Reading an antibody interface through its mutations

The starting design is an antibody Fv modelled against a largely helical face of its target, an immunity protein 30 domain-containing protein from Bacillales.

Target sequence: MYQVLDRLLSAETTVDSWYDDGCIIAGEILSEFTHTDWEELTNNVQKKSVEWQKKLAYCLDSTCNEYELSILLSLLSTEDEELFEICIDTLRSFTTMESKIMILENPRIIERVNELLSTVSLPVKKVLEDFLTKIQS

Starting design: VH: QVQLVQSGAEVKKPGSSVKVSCKASGGFFLYGHIHWVRQAPGQGLEWIGRINTLLGETNYNQKFKGRATITADKSTSTAYMELSSLRSEDTAVYYCARPVFDGGKLQNYWGQGTLVTVSS VL: QIQLTQSPSSLSASVGDRVTITCSASSSSRLFYWYQQKPGKAPKAWIYYIYNLYSGVPSRFSGSGSGTDYTLTISSLQPEDFATYYCQQNYGDYYTFGGGTKVEIK

The two are predicted to dock like this:
Amino acid sequence: MYQVLDRLLSAETTVDSWYDDGCIIAGEILSEFTHTDWEELTNNVQKKSVEWQKKLAYCLDSTCNEYELSILLSLLSTEDEELFEICIDTLRSFTTMESKIMILENPRIIERVNELLSTVSLPVKKVLEDFLTKIQS
Amino acid sequence: QVQLVQSGAEVKKPGSSVKVSCKASGGFFLYGHIHWVRQAPGQGLEWIGRINTLLGETNYNQKFKGRATITADKSTSTAYMELSSLRSEDTAVYYCARPVFDGGKLQNYWGQGTLVTVSS
Amino acid sequence: QIQLTQSPSSLSASVGDRVTITCSASSSSRLFYWYQQKPGKAPKAWIYYIYNLYSGVPSRFSGSGSGTDYTLTISSLQPEDFATYYCQQNYGDYYTFGGGTKVEIK
């Protein structure tokens, strides 16, 4: 299943097409991942282009499992601000106490979110503020 | 079932180095962090540092920065802690620990400990 | 540097006693944990995120915290609770343990 996902993420798509259709297909593929598929994805994610990573990050809440959480957290080290914002947006779906603990154990995440609040567009600011509210509740 | 198995006890001379291994079996090695903690005889627990097993990113207790080196080998699911310029006060049991989210529950696995004795 | 001041350093109590261990932190981080360690054994994770018991921890144990002051309470001490207890806190990129409290049965 990893190879099927990789081909889908590597394909050229529009932003609107990905958000509406592609992400649903990716979610279905992820739901069929075996342990080996998750290992392959994890081993390869840092080697892929930022655009590939953005497409993936948008869809990594299919079941909100520990693999999805781990990959999202690893992508937050990015210098690409849009990828960072997509990762934060997706992390809002991770609502269990245990997921929140794992997020909070990376204090640079909260620090960087707070720094961005003063510089981002209003729609992005609302996403970041909602994230902060959820992680702290 | 996740299990952390550490290398055996070591006796070292002052000024030398030691490298302790921690092999993870069962579960997903690339998820989360591995921590190193030591305990001198009759003393409390002291955090040495941690490594993110996927990214290789490390953080150290300032006390050990410059002497401790934590690494991980993905192919063998093994973390290492090397401590250089050993002194008698480095005599301790060294533990690896893995706090991990597994099956919707928070788990915290510890190795059995490795006694390192530094004596002339 | 983060400081955890754990008190008392040791105590003796009888079976059935209520035991309270305190930990004063230099930070109010909610990433706060307790560990139990018996002689010759690795520590065991006991309480996470101030209040929550790890699986298998008896319900006579409880955690609490307010501001920078945290407590572990044993409502009715049992013989198997003889151990050293450590608090631990995460703040920034650093992890810090308290000095430990040795609980001895009279």

Both the structures and the verdicts on whether binding rises, falls or holds are computed, not measured. Numbering runs sequentially along each chain, without an antibody scheme. Binder residues carry VH or VL, and unprefixed residues are the target's.

The first two VH loops lie against the target around Glu39, Tyr67 and Ser74. The third meets Glu98, Ile101 and Met102, while VL reaches along that helix from Met97 to Glu105. Each step mutates the parent, the best design so far, and only a superior variant replaces it.

Q: VH Leu30 grazes Asn43, and VH Tyr31 rests on Ser70. What does VH Leu30Gln + VH Tyr31Asn do?

A: The variant is far inferior by the score, with no reliable pose. The loop may miss the nonpolar surface that both mutations remove.

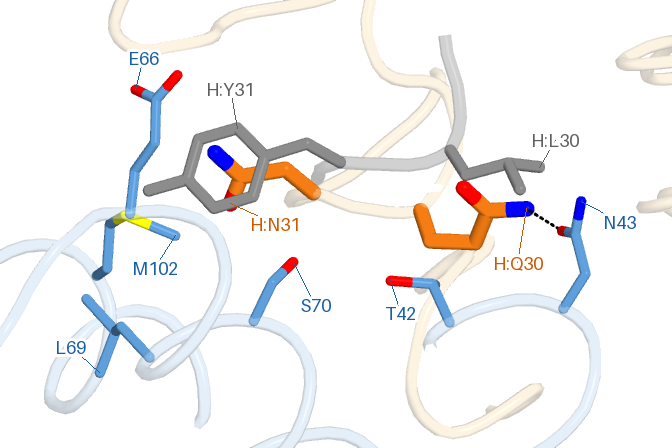
VH Leu30Gln + VH Tyr31Asn near Asn43 and Ser70, with old side chains gray, new ones orange and target residues blue. Only one of the repeated predictions is pictured each time, with dashes for its possible hydrogen bonds; the description keeps to bonds found in a majority of the models.

Q: VH Gly32 has no lasting contact, while VH Leu106 lies against Ile101. How does VH Gly32Ser + VH Leu106Pro fare?

A: It is far inferior, and its placement is uncertain. Proline may distort the loop, or serine may crowd a spot suited to glycine.

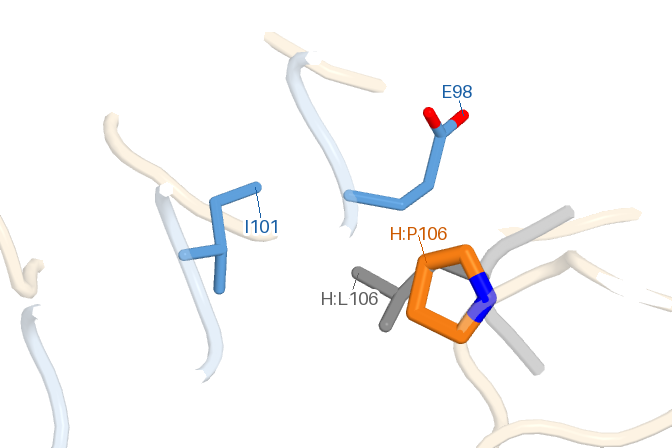
VH Leu106Pro beside Glu98 and Ile101.

Q: VH Leu30 brushes Asn43, as VL Tyr95 does Glu105. What follows from VH Leu30Val + VL Tyr95Trp?

A: By the score, this pair is inferior. No dependable pose emerges, and such light original contacts do not explain the loss.

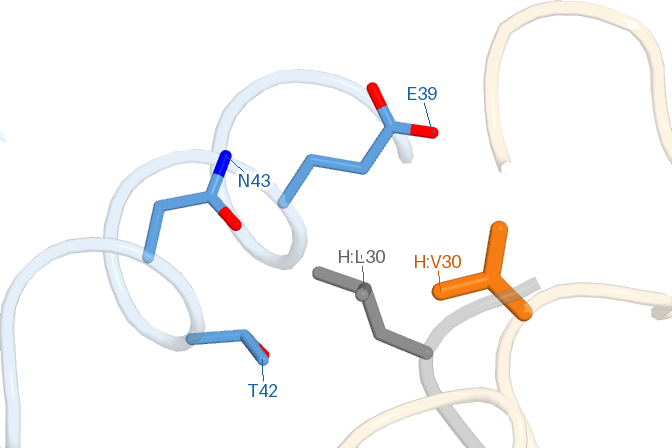
VH Leu30Val with Glu39, Thr42 and Asn43.

Q: VL Arg30 hydrogen-bonds to the Gln136 backbone, and VL Leu31 covers Leu104 and Glu105. What about VL Arg30Asn + VL Leu31His?

A: The result is far inferior and cannot be placed reliably. Asparagine may lack the reach, and histidine may suit Leu104 poorly.

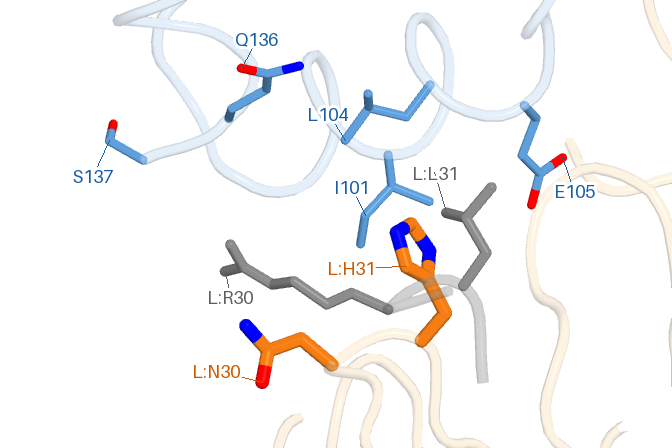
VL Arg30Asn + VL Leu31His near Leu104, Glu105 and Gln136.

Q: VH Phe28 contacts His35, Glu39 and Tyr67, and VH Glu57 forms a salt bridge with Arg108. Where does VH Phe28Pro + VH Glu57Asp land?

A: About level with the parent, which stays. Proline retains His35 and Tyr67, and VL Asp93 gains Pro107. The salt bridge disappears, as does a hydrogen bond from VH Arg50, suggesting that neither is essential.

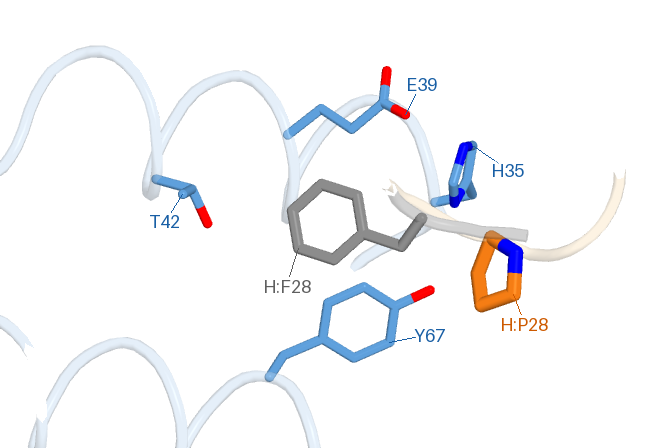
VH Phe28Pro beside His35, Glu39 and Tyr67.

Q: VH Lys105 just reaches Glu98, and VL Tyr95 skims Glu105. How does VH Lys105Leu + VL Tyr95Lys compare?

A: It is far inferior by the score. With no trustworthy pose the cause is unclear, but offering a lysine near a glutamate evidently guarantees nothing.

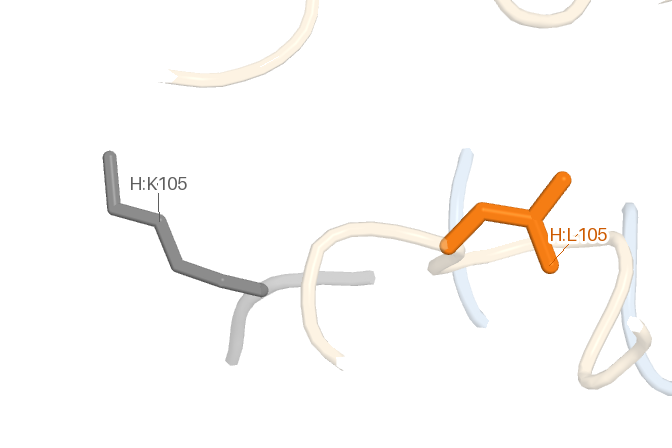
VH Lys105Leu, overlaid on the parent's pose.

Q: VH Leu54 sits on Thr42, and VH Phe101 on Glu98 and Met102. What comes of VH Leu54His + VH Phe101Asn?

A: A far inferior variant, without a settled pose. Making two hydrophobic contacts polar probably costs packing.

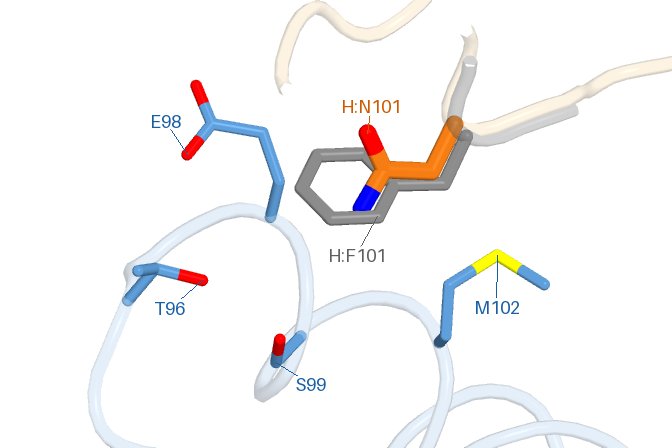
VH Phe101Asn, overlaid on the parent's pose near Glu98 and Met102.

Q: VH Phe101 meets Glu98 and Met102, while VL Tyr33 hydrogen-bonds to Glu105. What happens with VH Phe101Tyr + VL Tyr33Gly?

A: The score marks it inferior, and the pose is uncertain. Glycine cannot make that side-chain bond, and the added hydroxyl may be awkward near Met102.

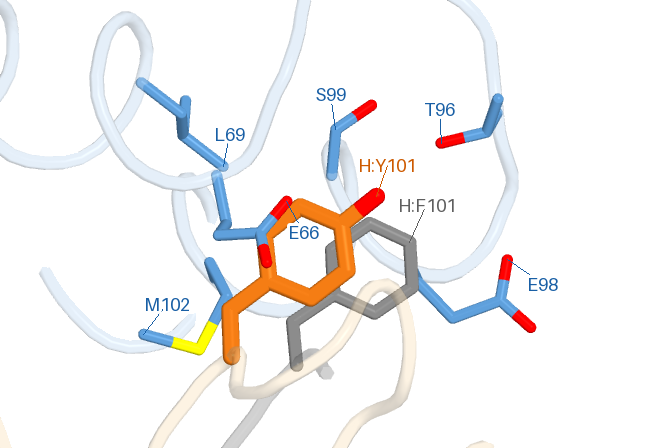
VH Phe101Tyr among Glu66, Glu98 and Met102.

Q: VH Pro99 makes no steady contact, and VH Phe101 lies on Glu98 and Met102. What does VH Pro99Leu + VH Phe101Leu bring?

A: It is far superior by the score and becomes the parent. VH Leu99 reaches Met102 and Glu105, VH Leu101 adds Glu66 to the old contacts, and VH Leu106 gains Met102. Leucines gathering around a methionine plausibly explain the gain, though neither mutation can claim it alone.

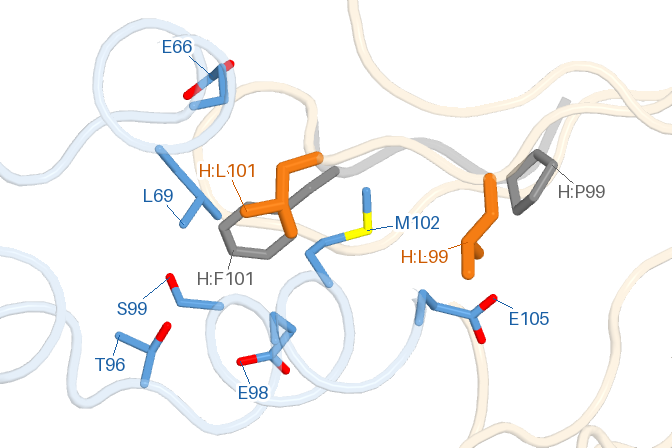
VH Pro99Leu + VH Phe101Leu with Glu66, Glu98, Met102 and Glu105.

Q: VH Arg50 hydrogen-bonds to the backbone of Glu105, and VL Asn90 also bonds to that residue. How about VH Arg50Trp + VL Asn90Leu?

A: This variant is superior, so both mutations carry forward. Tryptophan only grazes Arg108, while leucine rests against Glu105. Elsewhere VH Phe29 gains His35, Glu39 and Tyr67 as its neighbours shed contacts. That rearrangement may help, since the mutated sites offer no clear explanation.

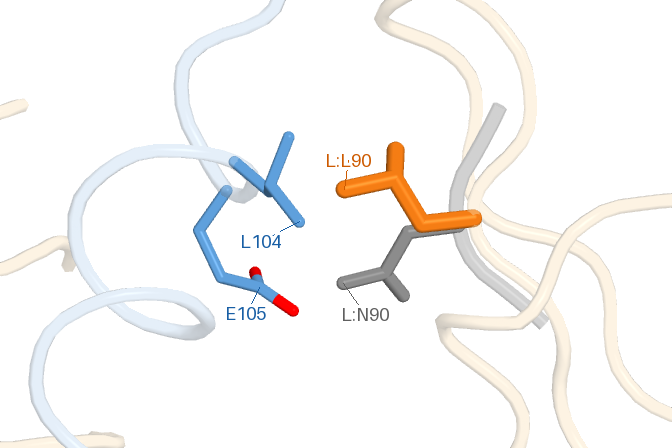
VL Asn90Leu beside Leu104 and Glu105.

Q: VH His33 lightly touches Glu105, and VL Leu31 leans on Leu104. What is the effect of VH His33Asn + VL Leu31Phe?

A: By the score it is far inferior. Asparagine hydrogen-bonds to Glu105 and phenylalanine covers Ile101 and Leu104. However, VL Tyr33 and VL Leu90 lose Glu105, and VL Asp93 loses a salt bridge to Arg108. The new contacts may displace more valuable ones.

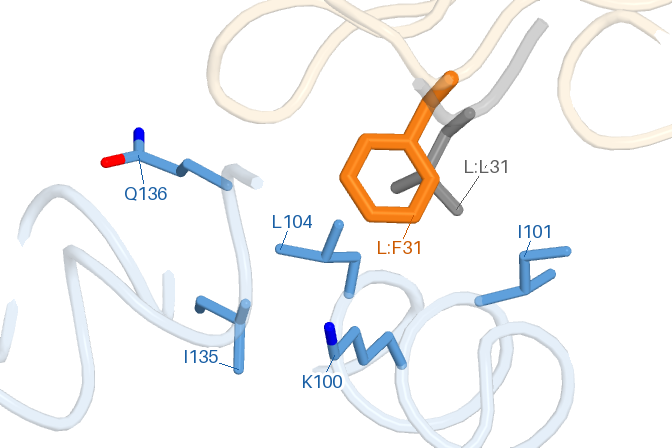
VL Leu31Phe near Ile101 and Leu104, with the parent overlaid on the variant's pose.

Q: VH Leu30 now contacts Glu66 and Tyr67, and VH Leu106 spans Glu98, Ile101 and Met102. Where does VH Leu30Phe + VH Leu106Thr stand?

A: Far inferior to the parent, with no reliable placement. Threonine is probably too short and polar for that patch, and the ring may add crowding.

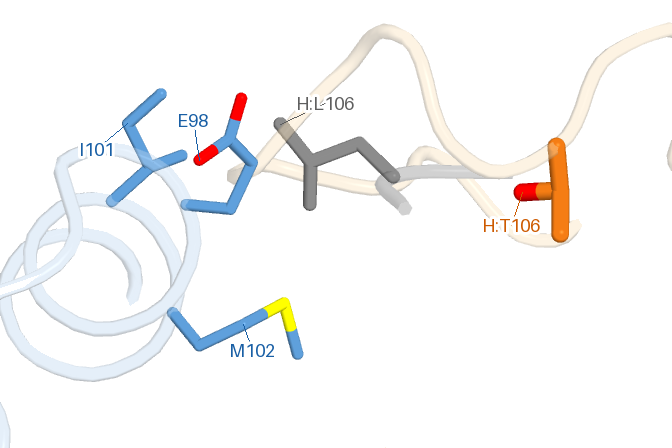
VH Leu106Thr, overlaid on the parent's pose by Glu98, Ile101 and Met102.

Q: VH Tyr31 lies along Ser70, Leu73 and Ser74, hydrogen-bonding to Asn106 and, through its backbone, Ser70. VH Leu99 touches Met102 and Glu105. What of VH Tyr31Ile + VH Leu99Arg?

A: The score is essentially unchanged, and the parent stays. Isoleucine meets Tyr67 and Ser70, arginine forms a salt bridge with Glu105, and VH Phe28 takes over Glu39 and Tyr67 from VH Phe29. Gains and losses may cancel.

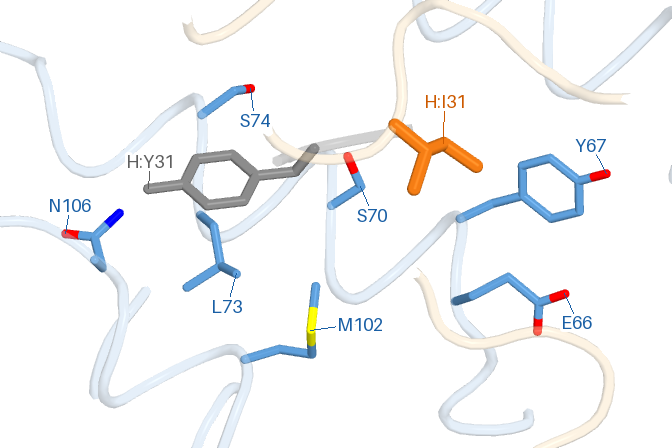
VH Tyr31Ile with Tyr67, Ser70, Leu73 and Asn106.

Q: VH Phe29 covers His35, Glu39, Thr42 and Tyr67, and VL Leu90 rests on Glu105. How does VH Phe29Arg + VL Leu90Asn turn out?

A: Superior by the score, it becomes the parent. Arginine lies against Glu39 and hydrogen-bonds to Tyr67, and the restored asparagine bonds to Glu105. VL Arg30 gains Leu104 and Ile110, although VL Asp93 loses its salt bridge. Polar partners may suit these sites, but their separate contributions are unknown.

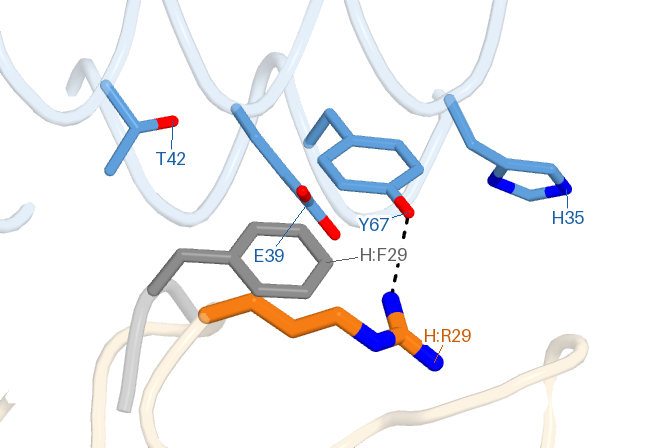
VH Phe29Arg among His35, Glu39, Thr42 and Tyr67.

Q: VH Leu101 presses on Glu98 and Met102, while VL Gly92 skims Pro107. What results from VH Leu101His + VL Gly92Phe?

A: The variant is far inferior. It adopts a different pose, with histidine grazing Ile24 and phenylalanine finding no steady partner. Polarity near Met102, or bulk replacing glycine, may disfavor the original arrangement.

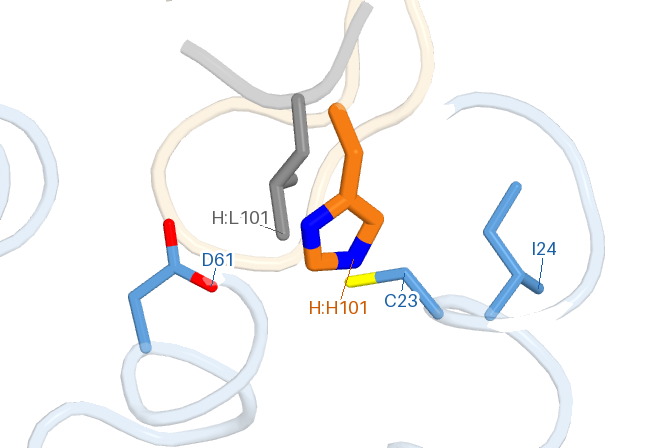
VH Leu101His near Cys23, Ile24 and Asp61, with the parent overlaid on the variant's pose.

Q: VH Arg29 engages Glu39 and Tyr67, and VH Leu55 sits against Gln46 and Ser74. What does VH Arg29Leu + VH Leu55Asp do?

A: It is inferior by the score. The new leucine covers His35, Glu39, Thr42 and Tyr67, but aspartate merely brushes Ser77, and VH Tyr31 loses Ser74. Lost packing near Ser74 and the missing bond to Tyr67 are both plausible causes.

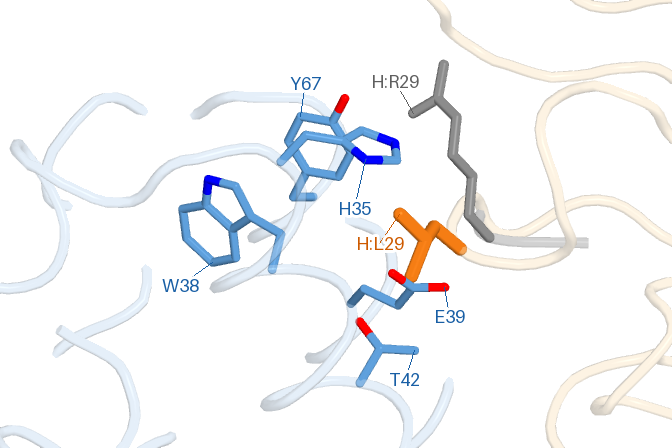
VH Arg29Leu beside His35, Glu39, Thr42 and Tyr67.

The best design overall, far superior to the start by the score and confidently modelled, carries VH Phe29Arg + VH Arg50Trp + VH Pro99Leu + VH Phe101Leu.

Final design: VH: QVQLVQSGAEVKKPGSSVKVSCKASGGFRLYGHIHWVRQAPGQGLEWIGWINTLLGETNYNQKFKGRATITADKSTSTAYMELSSLRSEDTAVYYCARLVLDGGKLQNYWGQGTLVTVSS VL: QIQLTQSPSSLSASVGDRVTITCSASSSSRLFYWYQQKPGKAPKAWIYYIYNLYSGVPSRFSGSGSGTDYTLTISSLQPEDFATYYCQQNYGDYYTFGGGTKVEIK

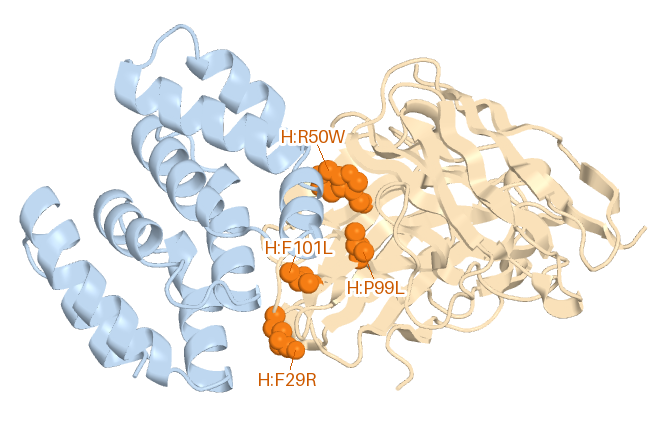
The final complex, with the target pale blue, the binder pale orange and side chains that differ from the start as orange spheres.

What, then, does this target want? The predictions favor aliphatic packing around its Ile101 and Met102, supplied by VH Leu99, VH Leu101 and VH Leu106, with VL Leu31 and VL Tyr49 extending the cover to Leu104. They favor hydrogen-bond donors around Glu105, namely VL Tyr33, VL Asn90 and VL Tyr95. On the neighbouring helices, they favor a long polar side chain at VH Arg29 and nonpolar surface from VH Leu30, VH Tyr31, VH Leu54 and VH Leu55.

Because mutations come in pairs, single-position lessons remain inferences. Still, the predictions argue against putting short polar residues or histidine in place of the contacting leucines, adding bulky rings to the first and third VL loops, and making new bonds to Glu105 at the expense of its existing partners.